Designing a minibinder against the protein component of ribonuclease P

A proline on a β-strand marks this site on the ribonuclease P protein component of a Gemmatimonadota bacterium. To one side of it lie two arginines, and to the other a set of loops that includes the target's C-terminal tail. The binder is a helical miniprotein of 69 residues that faces the site with its second and third helices.

Target sequence: MSSGGPAGFRSARGARFPKQARVTKGPEIRAVLARGRRVRTESLDVFVLPTARPRPRLGFVVPKARHTVVERNRLKRRLKEIGRIRVLGALFDVCPSVDVLVRARPAAYRASWDELNAQFLGVVEGLCSQS

Starting binder: MTEEEIRESLRRKREIGERGTPAEAAKAFLEIAAIHEAIHDLFPKDDPRFQKYEDSFFSTLGLLVRRAR

In silico complex, binder last:
């Protein structure tokens, strides 16, 4: 029913965004950008790098793109929340042995929550569900 | 790895995804990442074979993950 806001999700399994589920170190981010499969949407570049780990990790890159630090940090928080609430669980179910890095395109600053959610989740659900 | 070794390794992993046990598939999908690394090491991204093998890789990975469930 809800439009996908972050409230209330914390009580669900995996609601926290644990440190082990994040890609934050520069060399790891560069590896995903260099060797990950890129899937491009209107607002996002989503990079997927297979790993030997049994659990997925998410990383986020949000360029300023002529916006303020406040605007950039807000967009980053929105993408992290979508990752925490929807995407990490979907990856556990569909394709758990990957590092996923989301890079915001300039259009992401103009996108609604629902648009970002649909694009991010849609890439992930399609990635390893093919037969 | 050579191109032939990549092809054969993907074939074997696909067979596990199609007819293996869940335990075999679970082991295989953790091992398959090395094949992805080999594809990147052998083929430049602008080589048509890069996309061919990367598509085959992700298809195989998905199959293994589903079998392992």
């Amino acid at each position: 029913m809800s439009s996908g806001g972050p409230a209330g999700f914390r009580s669900a399994r995996g609601a926290r965004f644990p440190k082990q589920a994040r890609v934050t170190k520069g060399p790891e981010i560069r590896a995903v950008l260099a060797r990950g499969r890129r899937v491009r949407t209107e607002s996002l570049d989503v990079f997927v790098l297979p790993t030997a780990r049994p659990r997925p990790r998410l990383g986020f890159v949000v360029p300023k793109a002529r916006h303020t630090v406040v605007e950039r940090n807000r967009l980053k928080r929105r993408l992290k929340e979508i990752g925490r609430i929807r995407v990490l669980g979907a990856l556990f179910d569909v394709c758990p042995s990957v590092d996923v890095l989301v890079r915001a395109r300039p259009a992401a600053y103009r996108a609604s929550w629902d648009e970002l959610n649909a694009q991010f989740l849609g890439v992930v659900e399609g990635l390893c569900s093919q037969s | 790895m050579t191109e032939e070794e990549i092809r054969e390794s993907l074939r074997r992993k696909r067979e596990i995804g199609e007819r293996g046990t869940p335990a075999e598939a679970a082991k295989a999908f953790l091992e398959i990442a090395a094949i992805h690394e080999a594809i990147h090491d052998l083929f430049p991204k602008d080589d048509p074979r890069f996309q061919k093998y990367e598509d085959s890789f992700f298809s195989t990975l998905g199959l293994l993950v589903r079998r392992a469930r």

Every structure and effect described here is a computational prediction, judged at the interface and not measured. Each step mutates the best design so far, the incumbent, and is compared with it. Mutations are always in the binder.

1. Leu30Arg/His36Tyr changes two residues on helix 2, where the leucine rests on the target's Pro54 and the histidine on its Pro50. The variant scores below the incumbent and is dropped. Tyr36 lies against the target's Leu49 and Pro50 and hydrogen bonds to its Arg35 backbone, but Arg30 finds no lasting partner, and the binder's Ala33 loses touch with Pro50. The lost nonpolar packing may outweigh the new bond, though either mutation could be responsible.

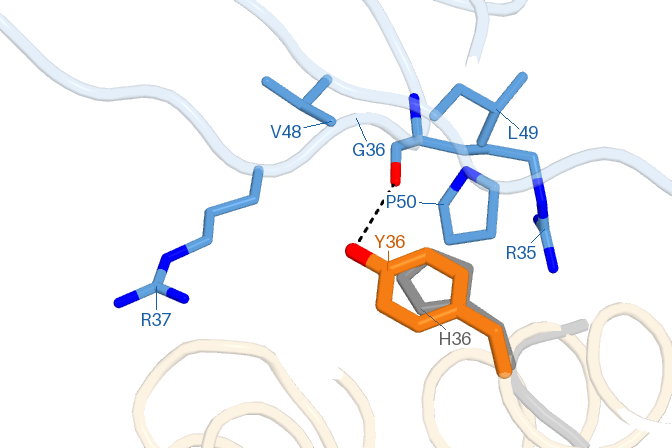
His36Tyr near the target's Arg35, Leu49 and Pro50, with the old side chain in gray, the new one in orange and target residues in blue. Only one of the repeated predictions is pictured each time, with dashes for its possible hydrogen bonds; the text goes by what most predictions agree on, which may be fewer bonds.

2. Leu30Phe/Lys45Leu replaces the leucine on the target's Pro54 and a loop lysine that hydrogen bonds to the backbone of the target's Ala34. The pair is expected to reduce affinity sharply. The binder can no longer be placed reliably, so there are no new contacts to read. A leucine side chain cannot donate a hydrogen bond, and phenylalanine may be too bulky at 30, but these possibilities cannot be separated.

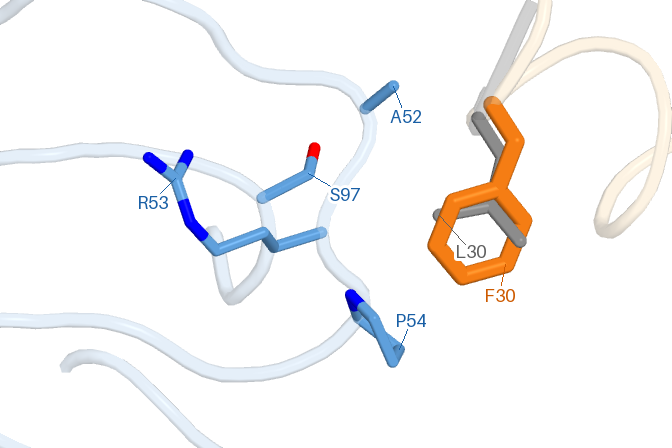
Leu30Phe, overlaid on the earlier design's pose, beside the target's Arg53 and Pro54.

3. Lys45Phe/Arg69Lys removes the lysine bonded to the target's Ala34 and shortens the binder's terminal arginine, which only grazes the target's Asp93. This design scores far below the incumbent, with no dependable docking. Since Arg69Lys keeps the charge at a marginal contact, suspicion falls more naturally on the loss of the lysine's amine, although that is only an inference.

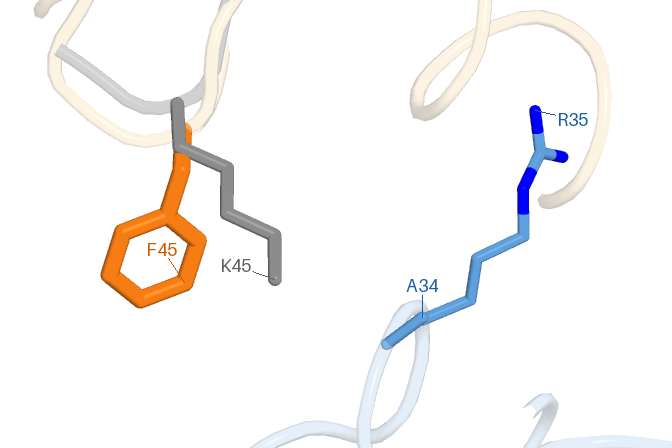
Lys45Phe, superimposed on the earlier design's pose, next to the target's Ala34 and Arg35.

4. His36Asn alone exchanges the ring lying on the target's Pro50 for a small amide. Affinity is expected to fall steeply, and the prediction settles on no clear binding mode. Proline rings sit well against flat aromatic faces, so asparagine probably offers too little surface in place of the imidazole.

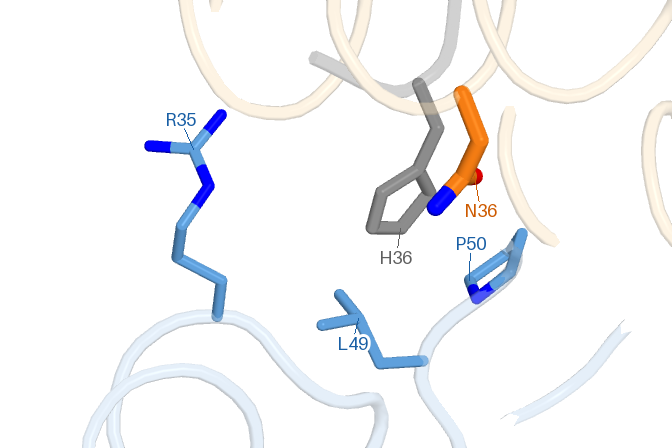
His36Asn with the target's Arg35, Leu49 and Pro50.

5. Phe58Tyr/Arg69Asn adds a hydroxyl to the helix 3 phenylalanine that nestles among the target's Arg37, Val48, Pro50 and Leu127, and replaces the arginine near its Asp93. The result scores well below the incumbent, and its placement is uncertain. A polar group may be unwelcome among those largely nonpolar neighbours, but the loss of the terminal arginine could also contribute. The starting design remains the incumbent.

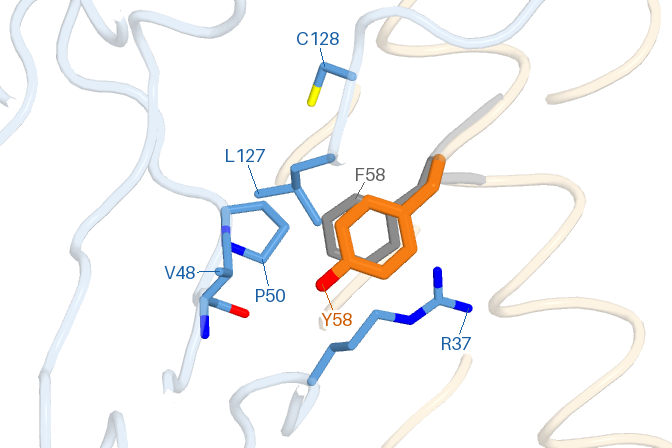
Phe58Tyr, laid onto the earlier design's pose, among the target's Arg37, Val48, Pro50 and Leu127.

6. Phe29Ile puts a smaller, branched side chain on helix 2, where the phenylalanine presses against the target's Pro96 and Ser97. The mutation is expected to enhance affinity, and the variant becomes the incumbent. Ile29 merely brushes the target's Thr51 and Ser97, so the gain is not explained by new contacts. Perhaps the large ring kept the rest of the helix from seating comfortably.

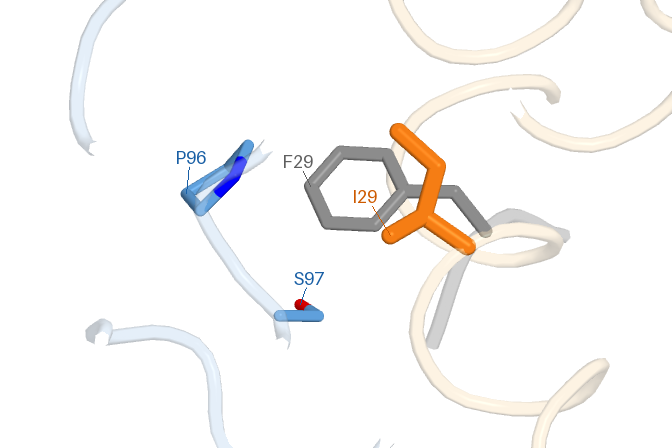
Phe29Ile beside the target's Pro96 and Ser97.

7. Glu54Asp shortens a helix 3 glutamate that both lies along the target's Arg37 and forms a salt bridge with it. It scores below the incumbent and is not kept. Asp54 retains the salt bridge but not the packing, and a new hydrogen bond from the binder's Arg66 to the target's Ser131 does not make up the difference. The extra methylene seems to matter, either as contact surface or because glutamate suits a helix better than aspartate.

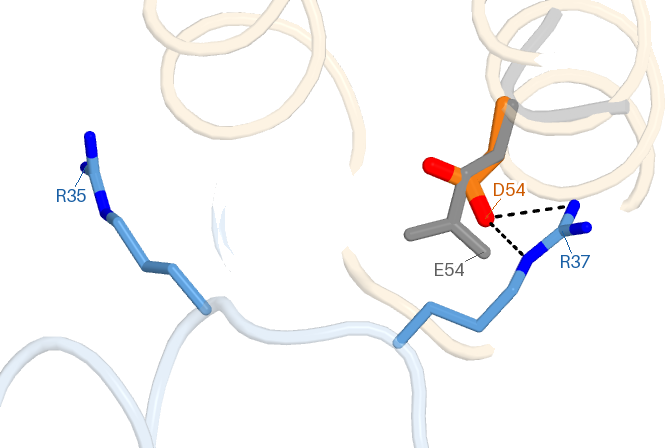
Glu54Asp near the target's Arg35 and Arg37.

8. Leu30Tyr/Ala33Leu enlarges two residues a helical turn apart, the leucine on the target's Pro54 and the alanine against its Pro50 and Thr51. A large loss of affinity is expected, and no trustworthy complex emerges. An alanine that already touches the target probably has little room to grow, so leucine could push the helix away. Tyr30 may add to the crowding.

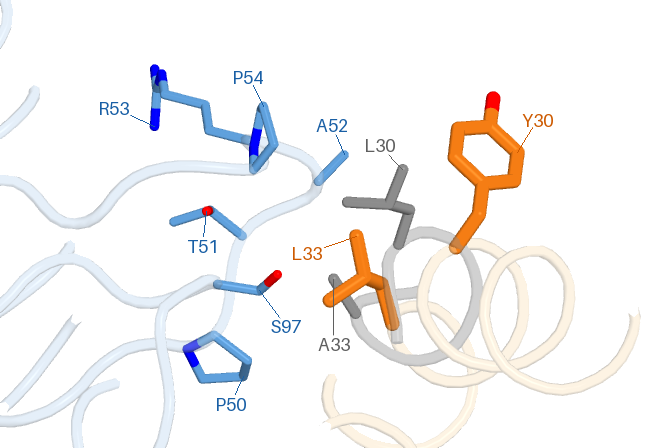
Leu30Tyr/Ala33Leu along the target's segment from Pro50 to Pro54.

9. Glu54Gly/Gly62Met strips away the side chain paired with the target's Arg37 and adds one where a glycine just reaches its Cys128. The variant scores far below the incumbent and has no convincing position on the target. Glycine at 54 gives up both charge and helical stability, while methionine at 62 may collide with the target's tail. Either could account for the result.

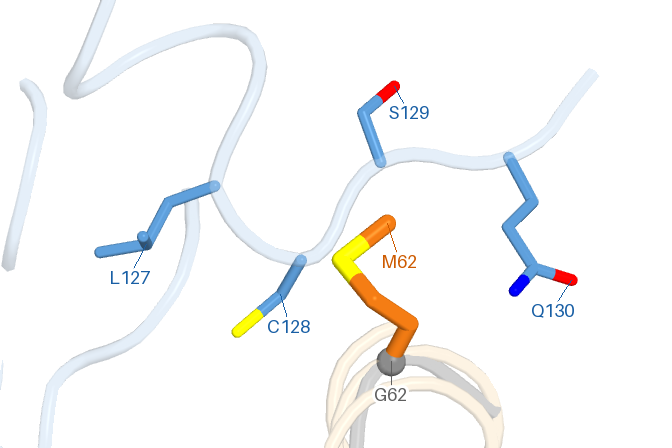
Gly62Met, overlaid on the earlier design's pose, by the target's Leu127, Cys128, Ser129 and Gln130.

10. Phe58Tyr now comes alone, in the Ile29 incumbent, whose phenylalanine contacts the target's Arg37 and Pro50. It is expected to reduce affinity, so phenylalanine stays. Tyr58 keeps both contacts and even hydrogen bonds to the backbone of the target's Val48. The contacts therefore do not explain the loss, though the bond may fail to repay the cost of taking the hydroxyl out of water.

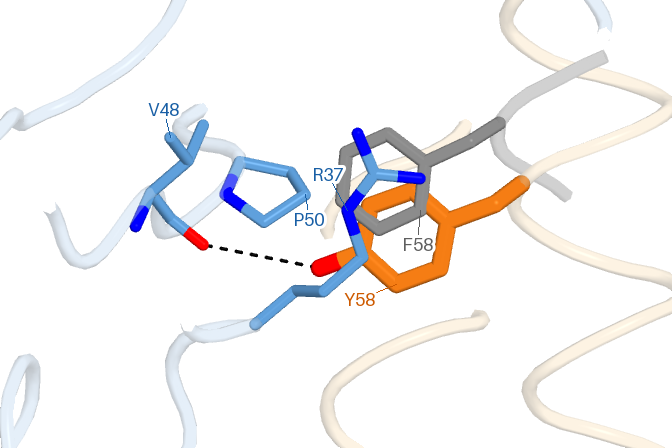
Phe58Tyr with the target's Arg37, Val48 and Pro50.

11. Phe58Trp/Ser59Lys enlarges that same ring on the target's Arg37 and Pro50 and replaces a neighbouring serine that skims its Gln130. This pair scores above the incumbent and takes its place. Trp58 covers Val48 as well as Arg37 and Pro50, while Lys59 has no consistent partner. The gain comes even though the binder's Glu54 and Asp55 lose their salt bridges to Arg37, and its Arg66 loses a hydrogen bond to the target's Cys128 backbone. The broad indole, well suited to lying on arginine and proline, is the likelier cause, but it is not tested alone.

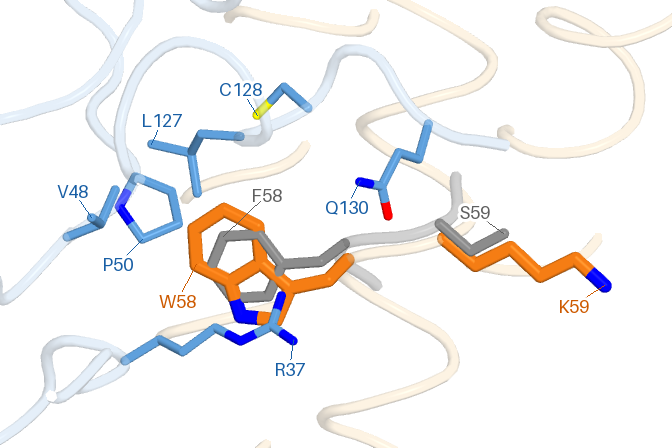
Phe58Trp/Ser59Lys with the target's Arg37, Val48, Pro50 and Gln130.

12. His36Asn returns in the Trp58 background, again replacing the imidazole on the target's Pro50. Affinity is expected to drop, and the histidine is retained. This time the binder stays docked, with Asn36 still against Pro50, and the penalty is milder than in step 4. The revised interface may tolerate the change better, but both results suggest that an amide covers the proline less well than histidine does.

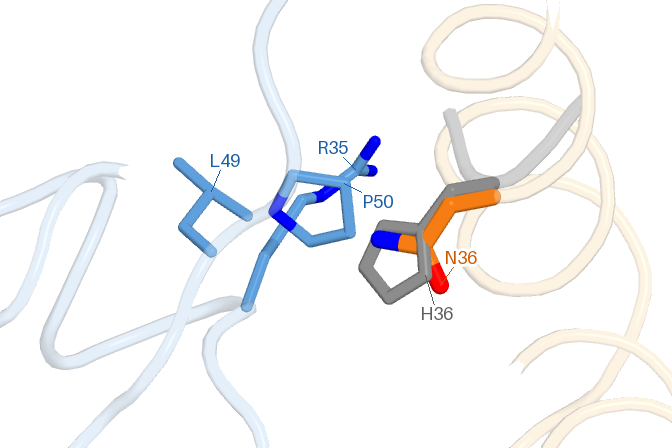
His36Asn beside the target's Arg35, Leu49 and Pro50.

13. Glu37Met/Lys45Tyr alters a helix 2 glutamate at the fringe of the target's Arg35, together with the lysine bonded to its Ala34 backbone. The design scores far below the incumbent. Met37 makes only glancing contact with Arg35, and Tyr45 hardly reaches Ala34 and Arg35, so the hydrogen bond is gone. Every replacement of Lys45 has accompanied a large predicted loss, which suggests a real role for it, although each came with a second mutation. Here, removing an acid near Arg35 may also hurt.

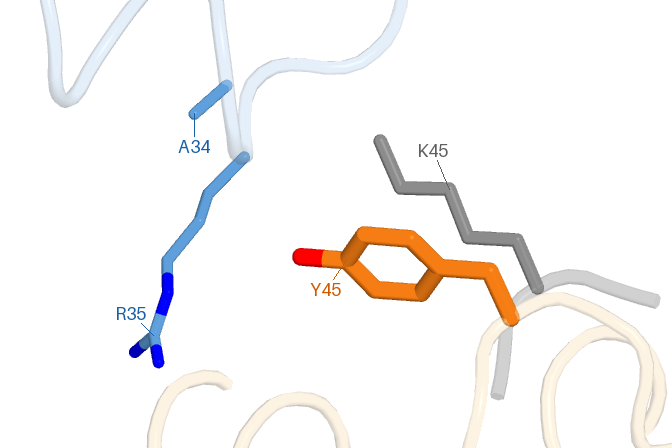
Lys45Tyr next to the target's Ala34 and Arg35.

14. Val65Ala/Arg66Gln trims the end of helix 3, where the incumbent's valine sits on the target's Cys128 and its arginine hydrogen bonds to the target's Ser129 backbone. The variant scores about level with the incumbent, which stays. Ala65 only lightly touches the target's Val94, Cys95 and Cys128, and Gln66 holds no stable contact. These interactions seem to contribute little, perhaps because the target's tail is mobile.

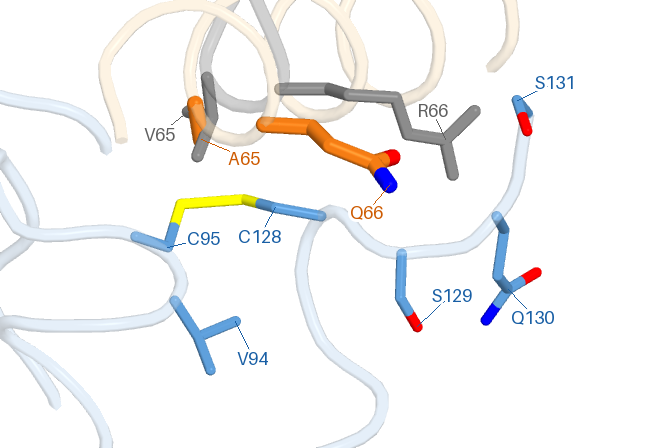
Val65Ala/Arg66Gln near the target's Val94, Cys95, Cys128 and Ser129.

15. Leu63Glu places a charge on helix 3, at a leucine with no persistent contact with the target. Affinity is expected to be essentially unchanged, and the mutation is not carried forward. Glu63 does not engage the target either, as would be expected for a position outside the interface.

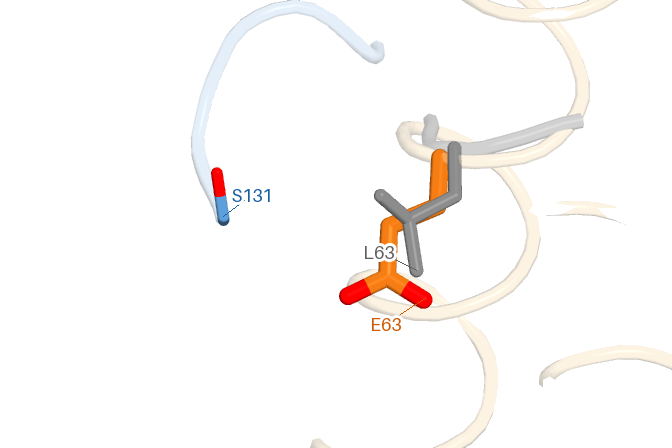
Leu63Glu with the target's Ser131.

16. Ile29Thr/Leu61Met changes the isoleucine that brushes the target's Thr51 and Ser97, and a helix 3 leucine resting on its Cys128. Together they are expected to enhance affinity, and this design becomes the incumbent. Thr29 keeps the same faint contacts, whereas Met61 reaches the target's Pro50 and Ser97, and the binder's Arg66 regains its hydrogen bond to the Cys128 backbone. The flexible, unbranched methionine plausibly fills space beside the proline that leucine could not, though the threonine may share the credit.

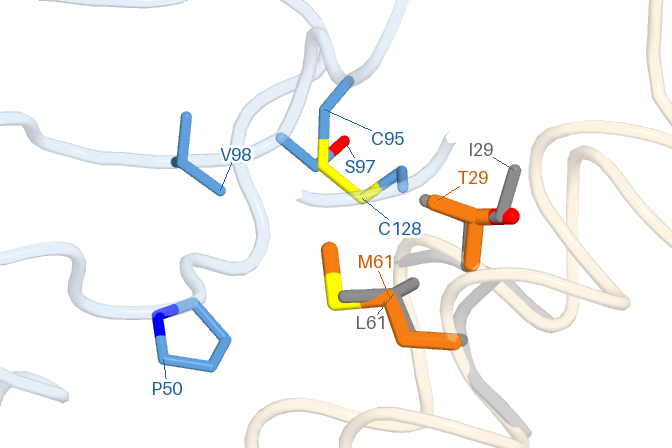
Ile29Thr/Leu61Met with the target's Pro50, Cys95, Ser97 and Cys128.

17. His36Val/Asp41Tyr replaces the histidine on the target's Pro50 and the helix 2 aspartate that forms a salt bridge with its Arg35. The variant scores far below the incumbent, and no binding arrangement is predicted with confidence. Valine lacks a flat face for the proline, and tyrosine lacks the charge for the arginine, so helix 2 may lose its hold at both places. Their separate costs are unknown.

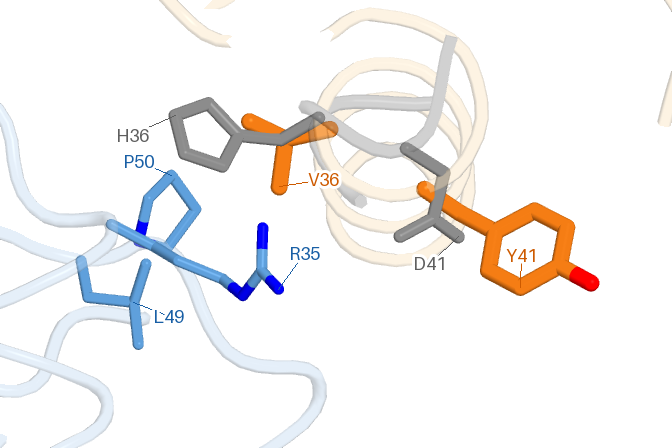
His36Val/Asp41Tyr near the target's Arg35, Leu49 and Pro50.

The best design overall comes from step 16 and differs from the start by Phe29Thr/Phe58Trp/Ser59Lys/Leu61Met. It scores far above the starting binder, and its interface is predicted with confidence.

Final binder: MTEEEIRESLRRKREIGERGTPAEAAKATLEIAAIHEAIHDLFPKDDPRFQKYEDSFWKTMGLLVRRAR

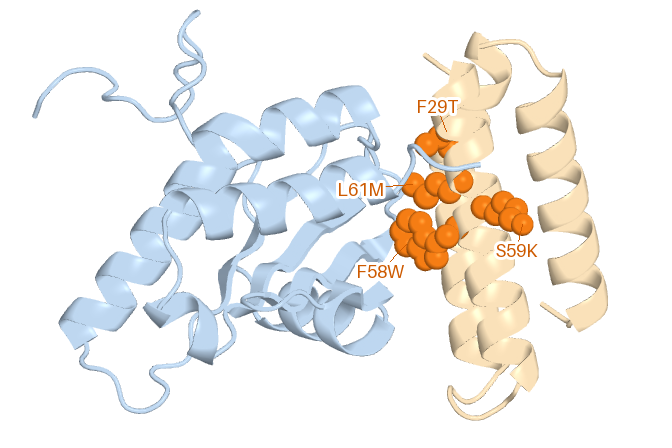
The whole final complex, with the target in pale blue, the binder in pale orange and the side chains that differ from the start as orange spheres.

The predictions favor a binder that surrounds the target's Pro50 with closely fitted side chains: a small alanine at 33, histidine at 36, phenylalanine at 57, tryptophan at 58 and methionine at 61. The tryptophan also spans the target's Arg37 and Val48. The favored designs keep the binder's Leu30 on the target's Pro54, with something smaller than phenylalanine at 29. At the polar edge they retain His40 and Asp41 against the target's Arg35, and Lys45 bonded to its Ala34 backbone, although none of these three is tested alone, and His40 and Phe57 are never varied. Glutamate is preferred to aspartate at binder position 54, yet salt bridges to Arg37 appear dispensable once Trp58 and Lys59 are present. Binder positions 63, 65 and 66 look tolerant.

The clearest things to avoid are asparagine at 36 and tyrosine at 58. Evidence from paired mutations also argues against extra bulk at 30, 33 and 62, and against hydrophobic or aromatic replacements at 41 and 45. In these models, a good fit around the proline appears to count for more than an added hydrogen bond.